Scientist: The target is a PqqD family protein from Eubacteriales: MKANKDFILREIAGESILLPVGGTAQKMSGLIDLNESGTLLWKRLQEECTERELVEVLLQEYDVDEATAKADVEKFIVRMRENGLIIG

The starting nanobody, numbered sequentially along its chain, is: QVQLQESGGGLVQPGGSLRLSCAASGFTFSDYNMYWVRQAPEKGLEWVSTISKSGSKKYYKDSVKGRFTVSRDNAKNTLYLQMNSLKPEDAAQYYCARGHGSNSPIRIVSYRGQGTQVTVSS

In silico complex, binder last:
Amino acid sequence: MKANKDFILREIAGESILLPVGGTAQKMSGLIDLNESGTLLWKRLQEECTERELVEVLLQEYDVDEATAKADVEKFIVRMRENGLIIG
Amino acid sequence: QVQLQESGGGLVQPGGSLRLSCAASGFTFSDYNMYWVRQAPEKGLEWVSTISKSGSKKYYKDSVKGRFTVSRDNAKNTLYLQMNSLKPEDAAQYYCARGHGSNSPIRIVSYRGQGTQVTVSS
Repeated sequence: MKANKDFILREIAGESILLPVGGTAQKMSGLIDLNESGTLLWKRLQEECTERELVEVLLQEYDVDEATAKADVEKFIVRMRENGLIIG
Repeated sequence: QVQLQESGGGLVQPGGSLRLSCAASGFTFSDYNMYWVRQAPEKGLEWVSTISKSGSKKYYKDSVKGRFTVSRDNAKNTLYLQMNSLKPEDAAQYYCARGHGSNSPIRIVSYRGQGTQVTVSS
């Protein structure tokens, strides 16, 4: 899976906004806001990766157990796909 | 209930200035980052500026940097956008939006008010 190139990241006060570019901007009814962990996952998604690799990002950066990290990544992926933010 | 009410738009010549206001109610204003966004029919929704909860950090779209200044008065629950050196490309409906906290990794930030129209004509 990989991040949709029609969105660019702007970091703001420890959080981020995904800004749609081109024709995608005309289809959005709101902005996409990522917190610190969502921003780290988005940055990893700039290159092709697996769900497991996203889990490893959280395990390396936070004091969190594997079950919690896996559940958080699964929710993240679902919401990203619902909003057209992931390819593959 | 969360309410945001924008004002201060109008018709201005290129190079002119406007000051937009956003009155907030129904939530603890000082707990949230605030956003200015704009929408023109052909461009869709466009981020313009963000200001942190305290007002200490301010961020701008590159094309408005140096011309626009975002500010807030947390005692008055009011967000401002000072727009100087206005260009025809700045013409749009301007909205303020409330950020979401850091509880969720991904959220959709929705604008709630009617917006205020900025028109720039030569």

All structures and binding effects here are computed by a model rather than measured.

Do serine 102 to tyrosine and serine 104 to glycine, in the binder's CDR3 loop, improve binding?

Colleague: No, the prediction is a regression, so the starting design stays as the reference, the best so far and the basis for the next design. Neither has a reliable pose, so contacts cannot explain the difference.

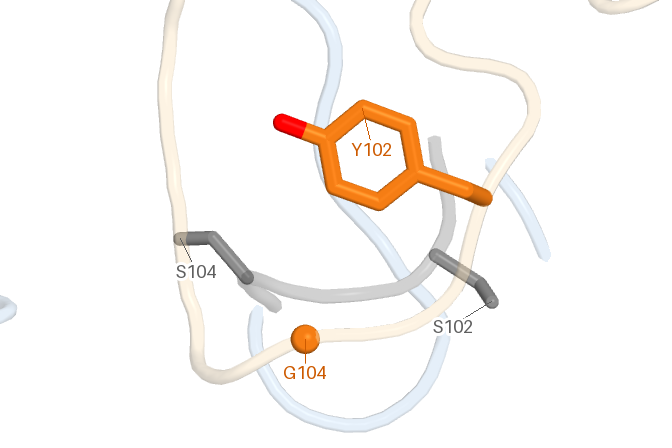
Serine 102 to tyrosine and serine 104 to glycine, old binder overlaid on the new pose, with old side chains gray, new ones orange and no target residue (otherwise blue) near enough to draw. The close-ups each come from a single predicted structure, whose polar contacts are dashed; the text follows the consensus of the predictions, so the two can differ.

Scientist: Do serine 104 to aspartate and arginine 107 to asparagine, both in CDR3, impair binding?

Colleague: No, predicted binding is about the same. The loop becomes more negative, its placement remains uncertain, and the reference stays.

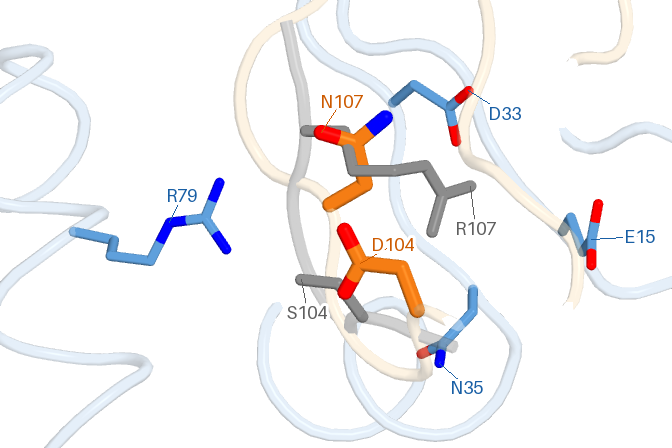
Arginine 107 to asparagine and serine 104 to aspartate, with target Glu15, Asp33, Asn35 and Arg79.

Scientist: With asparagine 33 to serine in CDR1 and tyrosine 59 to serine in CDR2, does the design bind more or less avidly?

Colleague: Less avidly, as modelled, so neither is kept. Both side chains shrink, but there is no trustworthy pose to show what is lost.

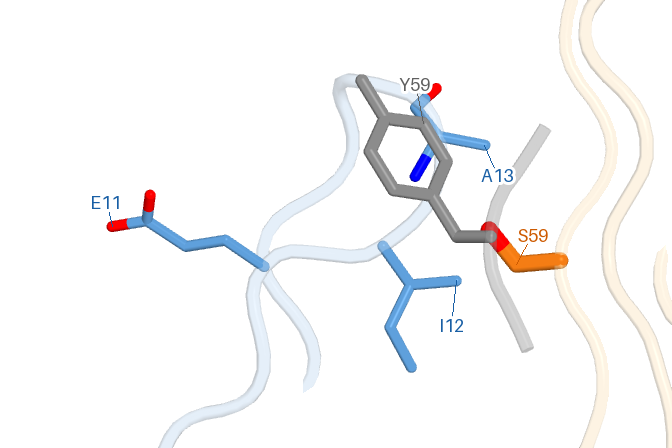
Tyrosine 59 to serine, with target Glu11, Ile12 and Ala13.

Scientist: After histidine 100 to arginine and proline 105 to tyrosine in CDR3, how well does it bind?

Colleague: Probably less well, the prediction says. These larger residues leave the docking unresolved and are dropped.

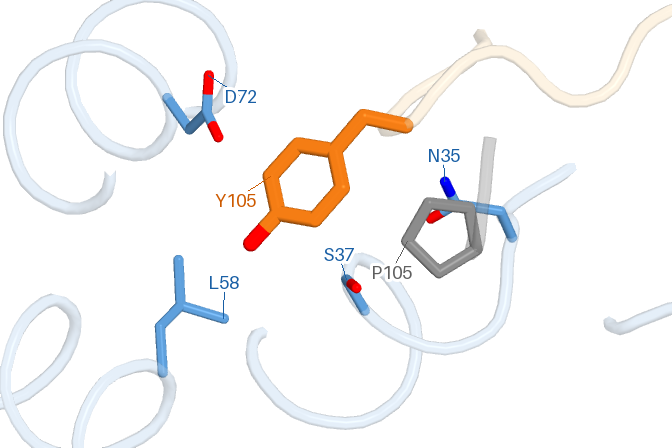
Proline 105 to tyrosine, old binder overlaid on the new pose, with target Asn35, Ser37, Leu58 and Asp72.

Scientist: If tyrosine 35 to arginine in CDR1 and arginine 107 to tyrosine go in, is the complex more or less stable?

Colleague: It is predicted to be less stable. Swapping the ring and the charge gives no dependable pose, and the reference stands.

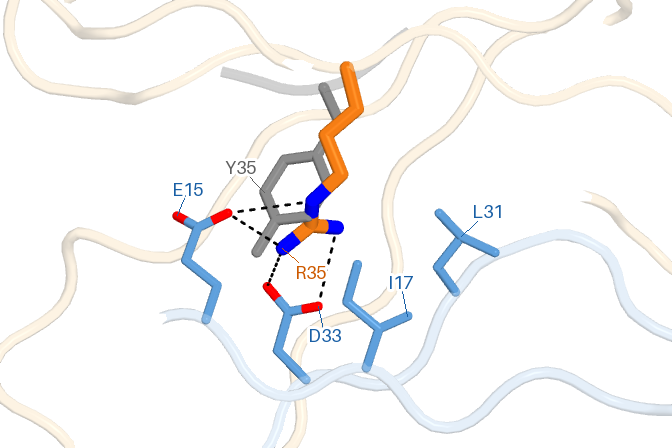
Tyrosine 35 to arginine, with target Glu15, Ile17, Leu31 and Asp33.

Scientist: Is tyrosine 35 to tryptophan, with valine 109 to leucine in CDR3, an improvement?

Colleague: No, a computed regression. Extra hydrophobic bulk does not settle the binder on the target, and both are discarded.

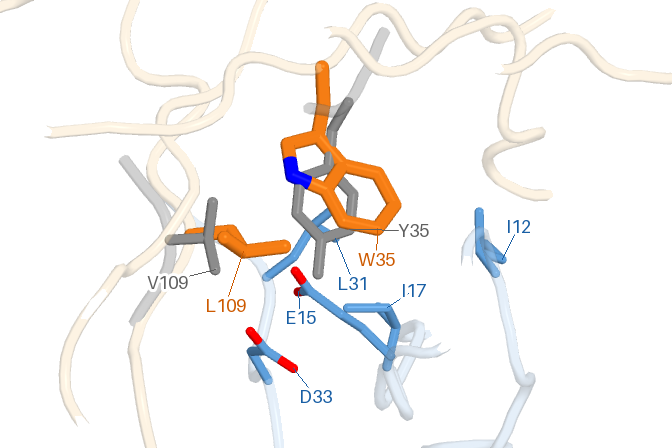
Valine 109 to leucine and tyrosine 35 to tryptophan, with target Ile12, Glu15, Ile17, Leu31 and Asp33.

Scientist: Do histidine 100 to asparagine and valine 109 to histidine impair binding?

Colleague: No, modelled binding is left intact. The pose is still doubtful, and the starting design remains the reference.

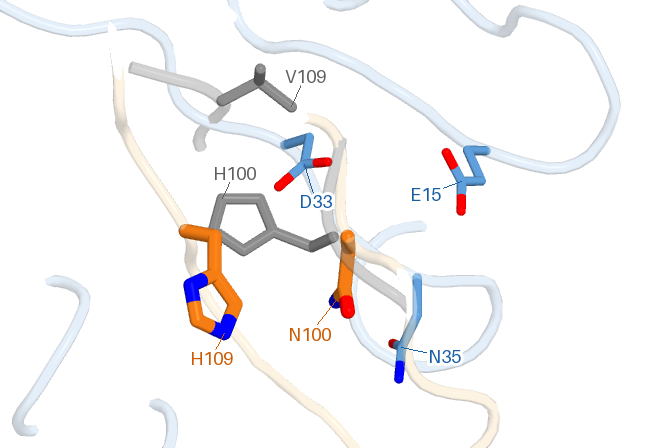
Valine 109 to histidine and histidine 100 to asparagine, old binder overlaid on the new pose, with target Glu15, Asp33 and Asn35.

Scientist: Is binding more or less avid with serine 52 to asparagine in CDR2 and valine 109 to lysine?

Colleague: Less avid, by prediction, with no reliable contacts to say why. Neither carries forward.

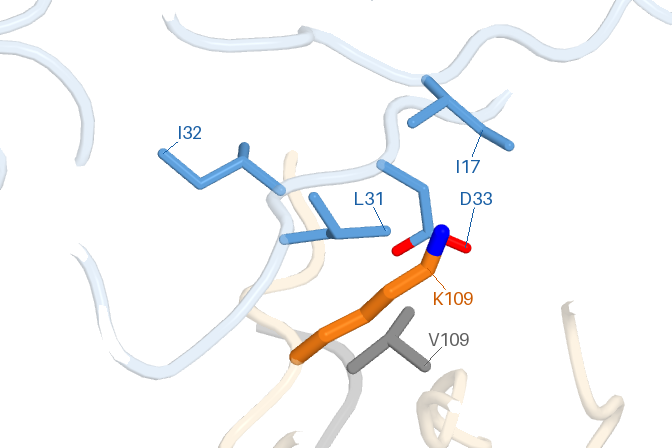
Valine 109 to lysine, with target Ile17, Leu31, Ile32 and Asp33.

Scientist: After histidine 100 to asparagine and proline 105 to methionine, how well does it bind?

Colleague: Probably better, according to the model, and this becomes the reference. A credible pose now appears. Binder Met105 forms a backbone-to-backbone hydrogen bond with target Asn35 and nestles among target Asn35, Ser37, Gly38, Leu41, Leu58, Asp72 and Phe76. A flexible, nonpolar side chain plausibly suits this largely helical pocket, and replacing proline also frees a backbone NH. Binder Asn100 makes no consistent contact, which points toward methionine, though no design tests it alone.

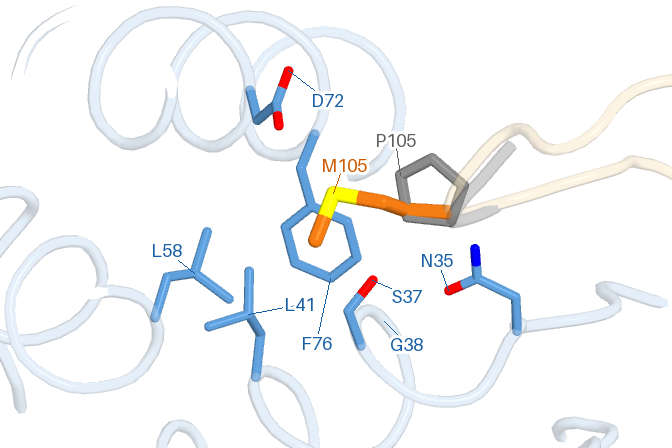
Proline 105 to methionine, with target Asn35, Ser37, Gly38, Leu41, Leu58, Asp72 and Phe76.

Scientist: Binder Met105 occupies that pocket, and binder Arg107 pairs its backbone with target Asp33. With methionine 105 to histidine and arginine 107 to lysine, is the complex more or less stable?

Colleague: Far less stable in the prediction, so the reference stays. The pose becomes uncertain again. A rigid, polar histidine may fit the pocket poorly, but the lysine could share the blame.

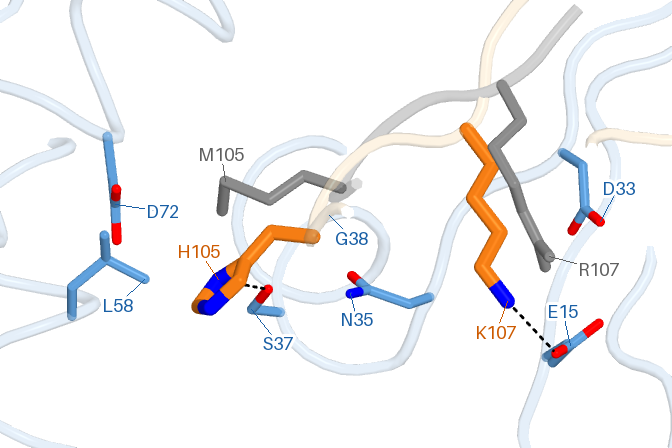
Methionine 105 to histidine and arginine 107 to lysine, with target residues including Asp33, Asn35, Leu58 and Asp72.

Scientist: In CDR3, Gly101 has no lasting contact and Ile108 rests against target Asn83. Do glycine 101 to arginine and isoleucine 108 to threonine improve binding?

Colleague: Yes, a large predicted improvement, and both enter the reference. Binder Thr108 lies against target Gly30, while Arg101 finds no steady partner. Elsewhere, binder Asn33 hydrogen-bonds to the backbone of target Ala13 and binder Arg107 meets target Asn35, although binder Val109 loses its packing against target Leu31. A smaller, more polar residue may sit better beside this target loop, but the two effects are not separated.

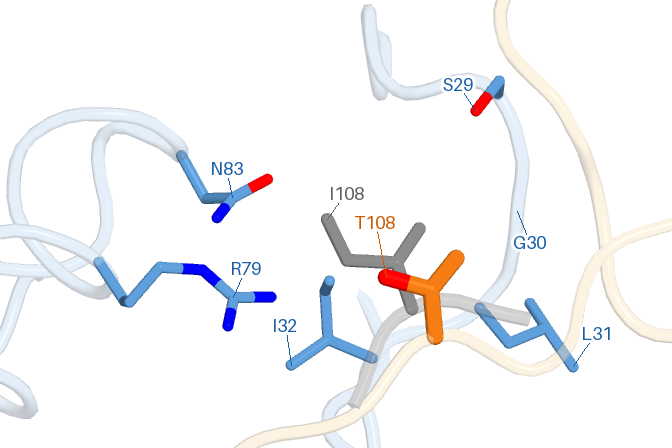
Isoleucine 108 to threonine, with target Ser29, Gly30, Leu31, Ile32, Arg79 and Asn83.

Scientist: Binder Arg101 and Ser102 lack steady contacts, and the Ser104 backbone hydrogen-bonds to target Asn35. Do arginine 101 to glycine, serine 102 to glycine and serine 104 to glutamate impair binding?

Colleague: No, they improve predicted binding, and this is the new reference. All three bond through their backbones: Gly101 to target Glu15, and Gly102 and Glu104 to target Asn35. Binder Tyr35 gains a hydrogen bond to target Asp33, and framework Trp47 and Tyr60 reach target Ile17 and Arg10, respectively. Binder Asn33 loses its bond to target Ala13, and some packing on target Leu31 goes. Glycine's flexibility may let the loop present its backbone more closely. This design evidently does without Arg101.

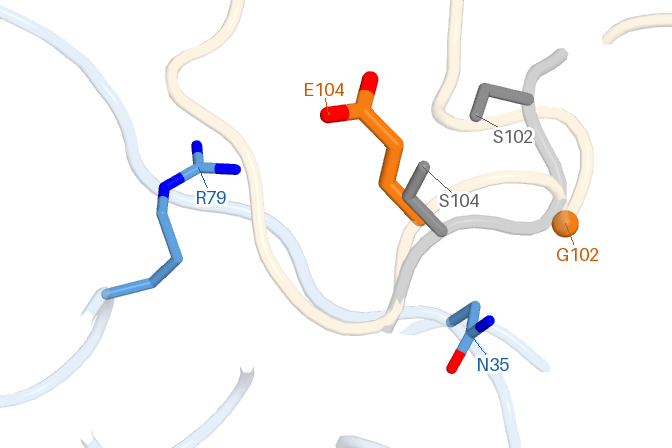
Serine 104 to glutamate and serine 102 to glycine, with target Asn35 and Arg79.

Scientist: In CDR3, Gly99 only grazes target Glu15 and Asp33, and Asn103 brushes target Asn35. With glycine 99 to arginine and asparagine 103 to arginine, is binding more or less avid?

Colleague: Far less avid, as computed, and neither is kept. Yet binder Arg99 forms salt bridges with both acids, and the Arg103 backbone bonds to target Asn35. Meanwhile binder Tyr35 switches from target Asp33 to Glu15, binder Trp47 leaves target Ile17, and binder Tyr59 loses its bond to target Ala13. The added bulk may disturb more than the salt bridges repay.

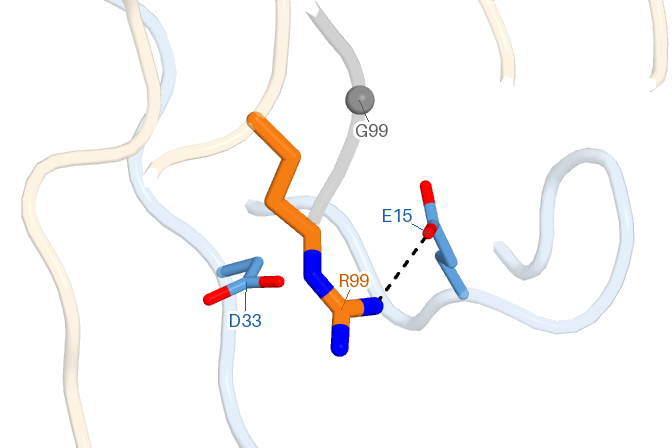
Glycine 99 to arginine, old binder overlaid on the new pose, with target Glu15 and Asp33.

Scientist: Thr50 in CDR2 touches target Ile12. Binder Asn100 now hydrogen-bonds to target Glu15 and Asp33, and binder Ile106 sits among target Ile32, Leu34, Phe76, Arg79 and Met80. After threonine 50 to serine, asparagine 100 to leucine and isoleucine 106 to phenylalanine, how well does it bind?

Colleague: Probably far less well, by prediction, so the reference holds. No convincing pose remains. Leucine cannot make asparagine's side-chain hydrogen bond to target Asp33, and phenylalanine may crowd the hydrophobic patch, but any of the three could contribute.

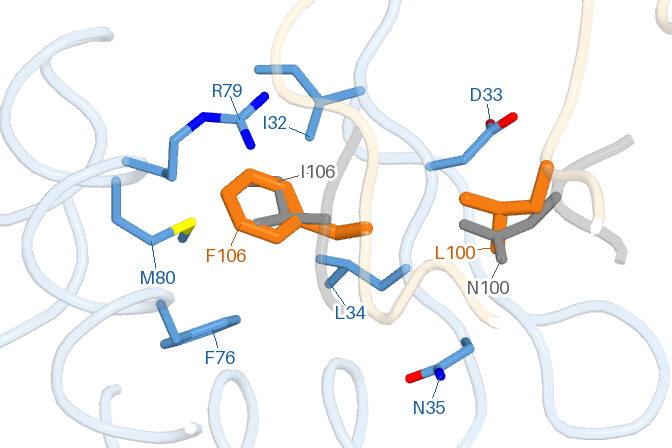
Isoleucine 106 to phenylalanine and asparagine 100 to leucine, with target Ile32, Asp33, Leu34, Asn35, Phe76, Arg79 and Met80.

Scientist: Binder Ile106 fills that patch, while Val109 pairs backbones with target Leu31 and touches target Leu31 and Asp33. Would isoleucine 106 to leucine and valine 109 to leucine make the complex more or less stable?

Colleague: Much less stable in the model, so both are dropped. Binder Leu106 has the same neighbours, and Leu109 keeps target Leu31 but loses target Asp33. Binder Tyr35 again trades target Asp33 for Glu15, and binder Trp47 leaves target Leu31. Those shifts seem modest for such a loss. Isoleucine and valine branch next to the backbone and favor extended strands, which may help CDR3 lie along the target's strand.

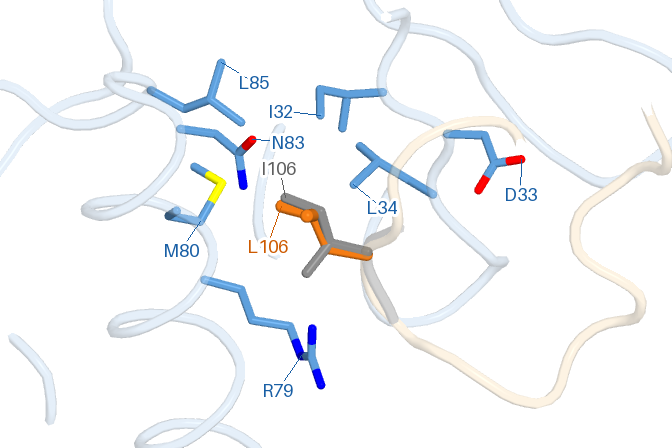
Isoleucine 106 to leucine, with target residues including Ile32, Leu34, Arg79 and Met80.

Scientist: Ser52 in CDR2 just reaches target Ala13. Binder Arg107 holds target Asp33 by backbone pairing, packing and a salt bridge. Are serine 52 to tryptophan and arginine 107 to tyrosine an improvement?

Colleague: No, a large predicted regression, leaving the reference unchanged. The binder can no longer be placed reliably. Tyrosine cannot supply the salt bridge and tryptophan may be too bulky, so either could be responsible.

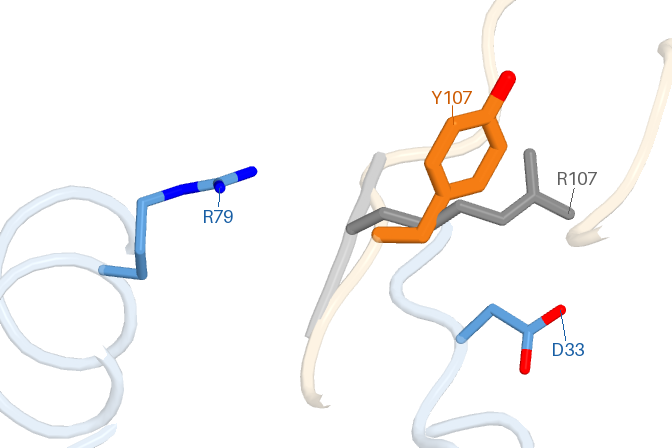
Arginine 107 to tyrosine, with target Asp33 and Arg79.

Scientist: Binder Thr50, Gly101 and Arg107 contact target Ile12, Glu15 and Asp33, respectively. Do threonine 50 to leucine, glycine 101 to aspartate and arginine 107 to lysine impair binding?

Colleague: Yes, modelled binding is severely impaired, and none is kept. Binder Leu50 still touches target Ile12, but Asp101 loses the backbone bond to target Glu15, perhaps through charge repulsion. Binder Lys107 retains only the backbone pairing, suggesting that positive charge alone may not replace arginine's reach and shape. Binder Tyr59 and Tyr60 also lose hydrogen bonds.

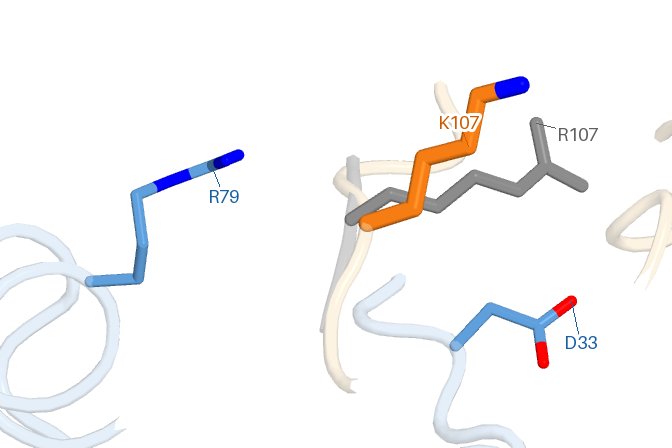
Arginine 107 to lysine, with target Asp33 and Arg79.

Scientist: Binder Tyr35 touches target Ile17 and bonds to target Asp33, while binder Thr108 now rests on target Ile32. With tyrosine 35 to tryptophan and threonine 108 to tyrosine, is binding more or less avid?

Colleague: It is expected to be far less avid, so the reference stays. Both rings find partners: binder Trp35 touches target Ile12 and Ile17 and bonds to Glu15, while binder Tyr108 touches target Gly30 and Ile32 and bonds to the Gly30 backbone. But the bond to target Asp33 goes, binder Trp47 leaves target Ile17 and Leu31, and binder Tyr59 loses its hydrogen bond. Larger rings may push neighbouring contacts apart.

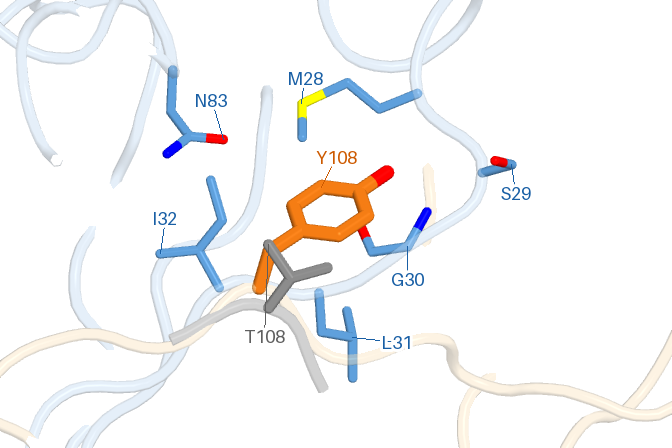
Threonine 108 to tyrosine, with target Met28, Ser29, Gly30, Leu31, Ile32 and Asn83.

Scientist: Binder Tyr59 lies against target Ile12 and Ala13, bonding to the latter's backbone, and binder Arg107 has its salt bridge. After tyrosine 59 to methionine and arginine 107 to tyrosine, how well does it bind?

Colleague: Probably much less well, the model says, and neither is adopted. Binder Met59 touches target Arg10, Glu11 and Ile12 without a hydrogen bond. Binder Tyr107 keeps backbone pairing and packing with target Asp33 but has no salt bridge, and binder Tyr60 and Asn100 each lose a backbone bond. Packing seems a poor substitute for these polar contacts.

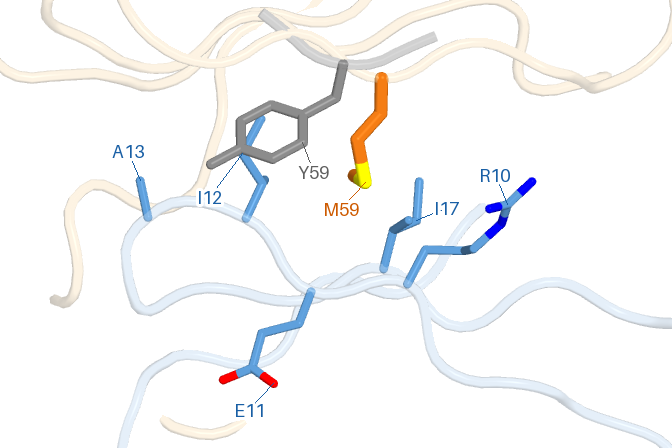
Tyrosine 59 to methionine, with target Arg10, Glu11, Ile12, Ala13 and Ile17.

Scientist: Which design is best overall?

Colleague: The one combining histidine 100 to asparagine, serine 102 to glycine, serine 104 to glutamate, proline 105 to methionine and isoleucine 108 to threonine. It has a confidently modelled interface and is predicted to bind far better than the start: QVQLQESGGGLVQPGGSLRLSCAASGFTFSDYNMYWVRQAPEKGLEWVSTISKSGSKKYYKDSVKGRFTVSRDNAKNTLYLQMNSLKPEDAAQYYCARGNGGNEMIRTVSYRGQGTQVTVSS

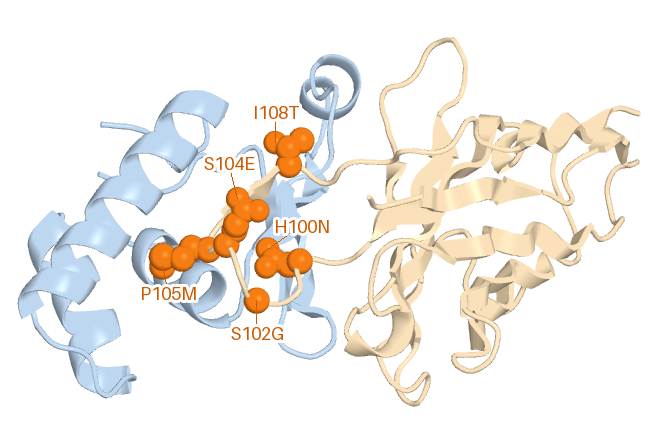
The whole final complex, target pale blue and binder pale orange, with side chains that differ from the start as orange spheres.

Scientist: What does this target want from a binder?

Colleague: The predictions favor an extended CDR3 whose residues 105, 107 and 109 pair backbones with target Asn35, Asp33 and Leu31. On the binder, they favor flexible, nonpolar Met105 in the pocket, beta-branched Ile106 and Val109, compact Thr108, and Arg107 for the salt bridge to target Asp33. Earlier in that loop, polar Asn100 and flexible Gly101 and Gly102 offer hydrogen bonds to target Glu15, Asp33 and Asn35. Binder Tyr35, Trp47, Thr50 and Tyr59 cover the surface around target Ile12 and Ile17, with both tyrosines adding hydrogen bonds.

Because the substitutions come in groups, individual preferences remain inferences. Still, the predictions argue against extra bulk at binder positions 35, 99 and 108, leucines at 106 and 109 together, an acid at 101, and replacing Met105 or Arg107. New contacts, even salt bridges, are not favored when they come at the expense of that network.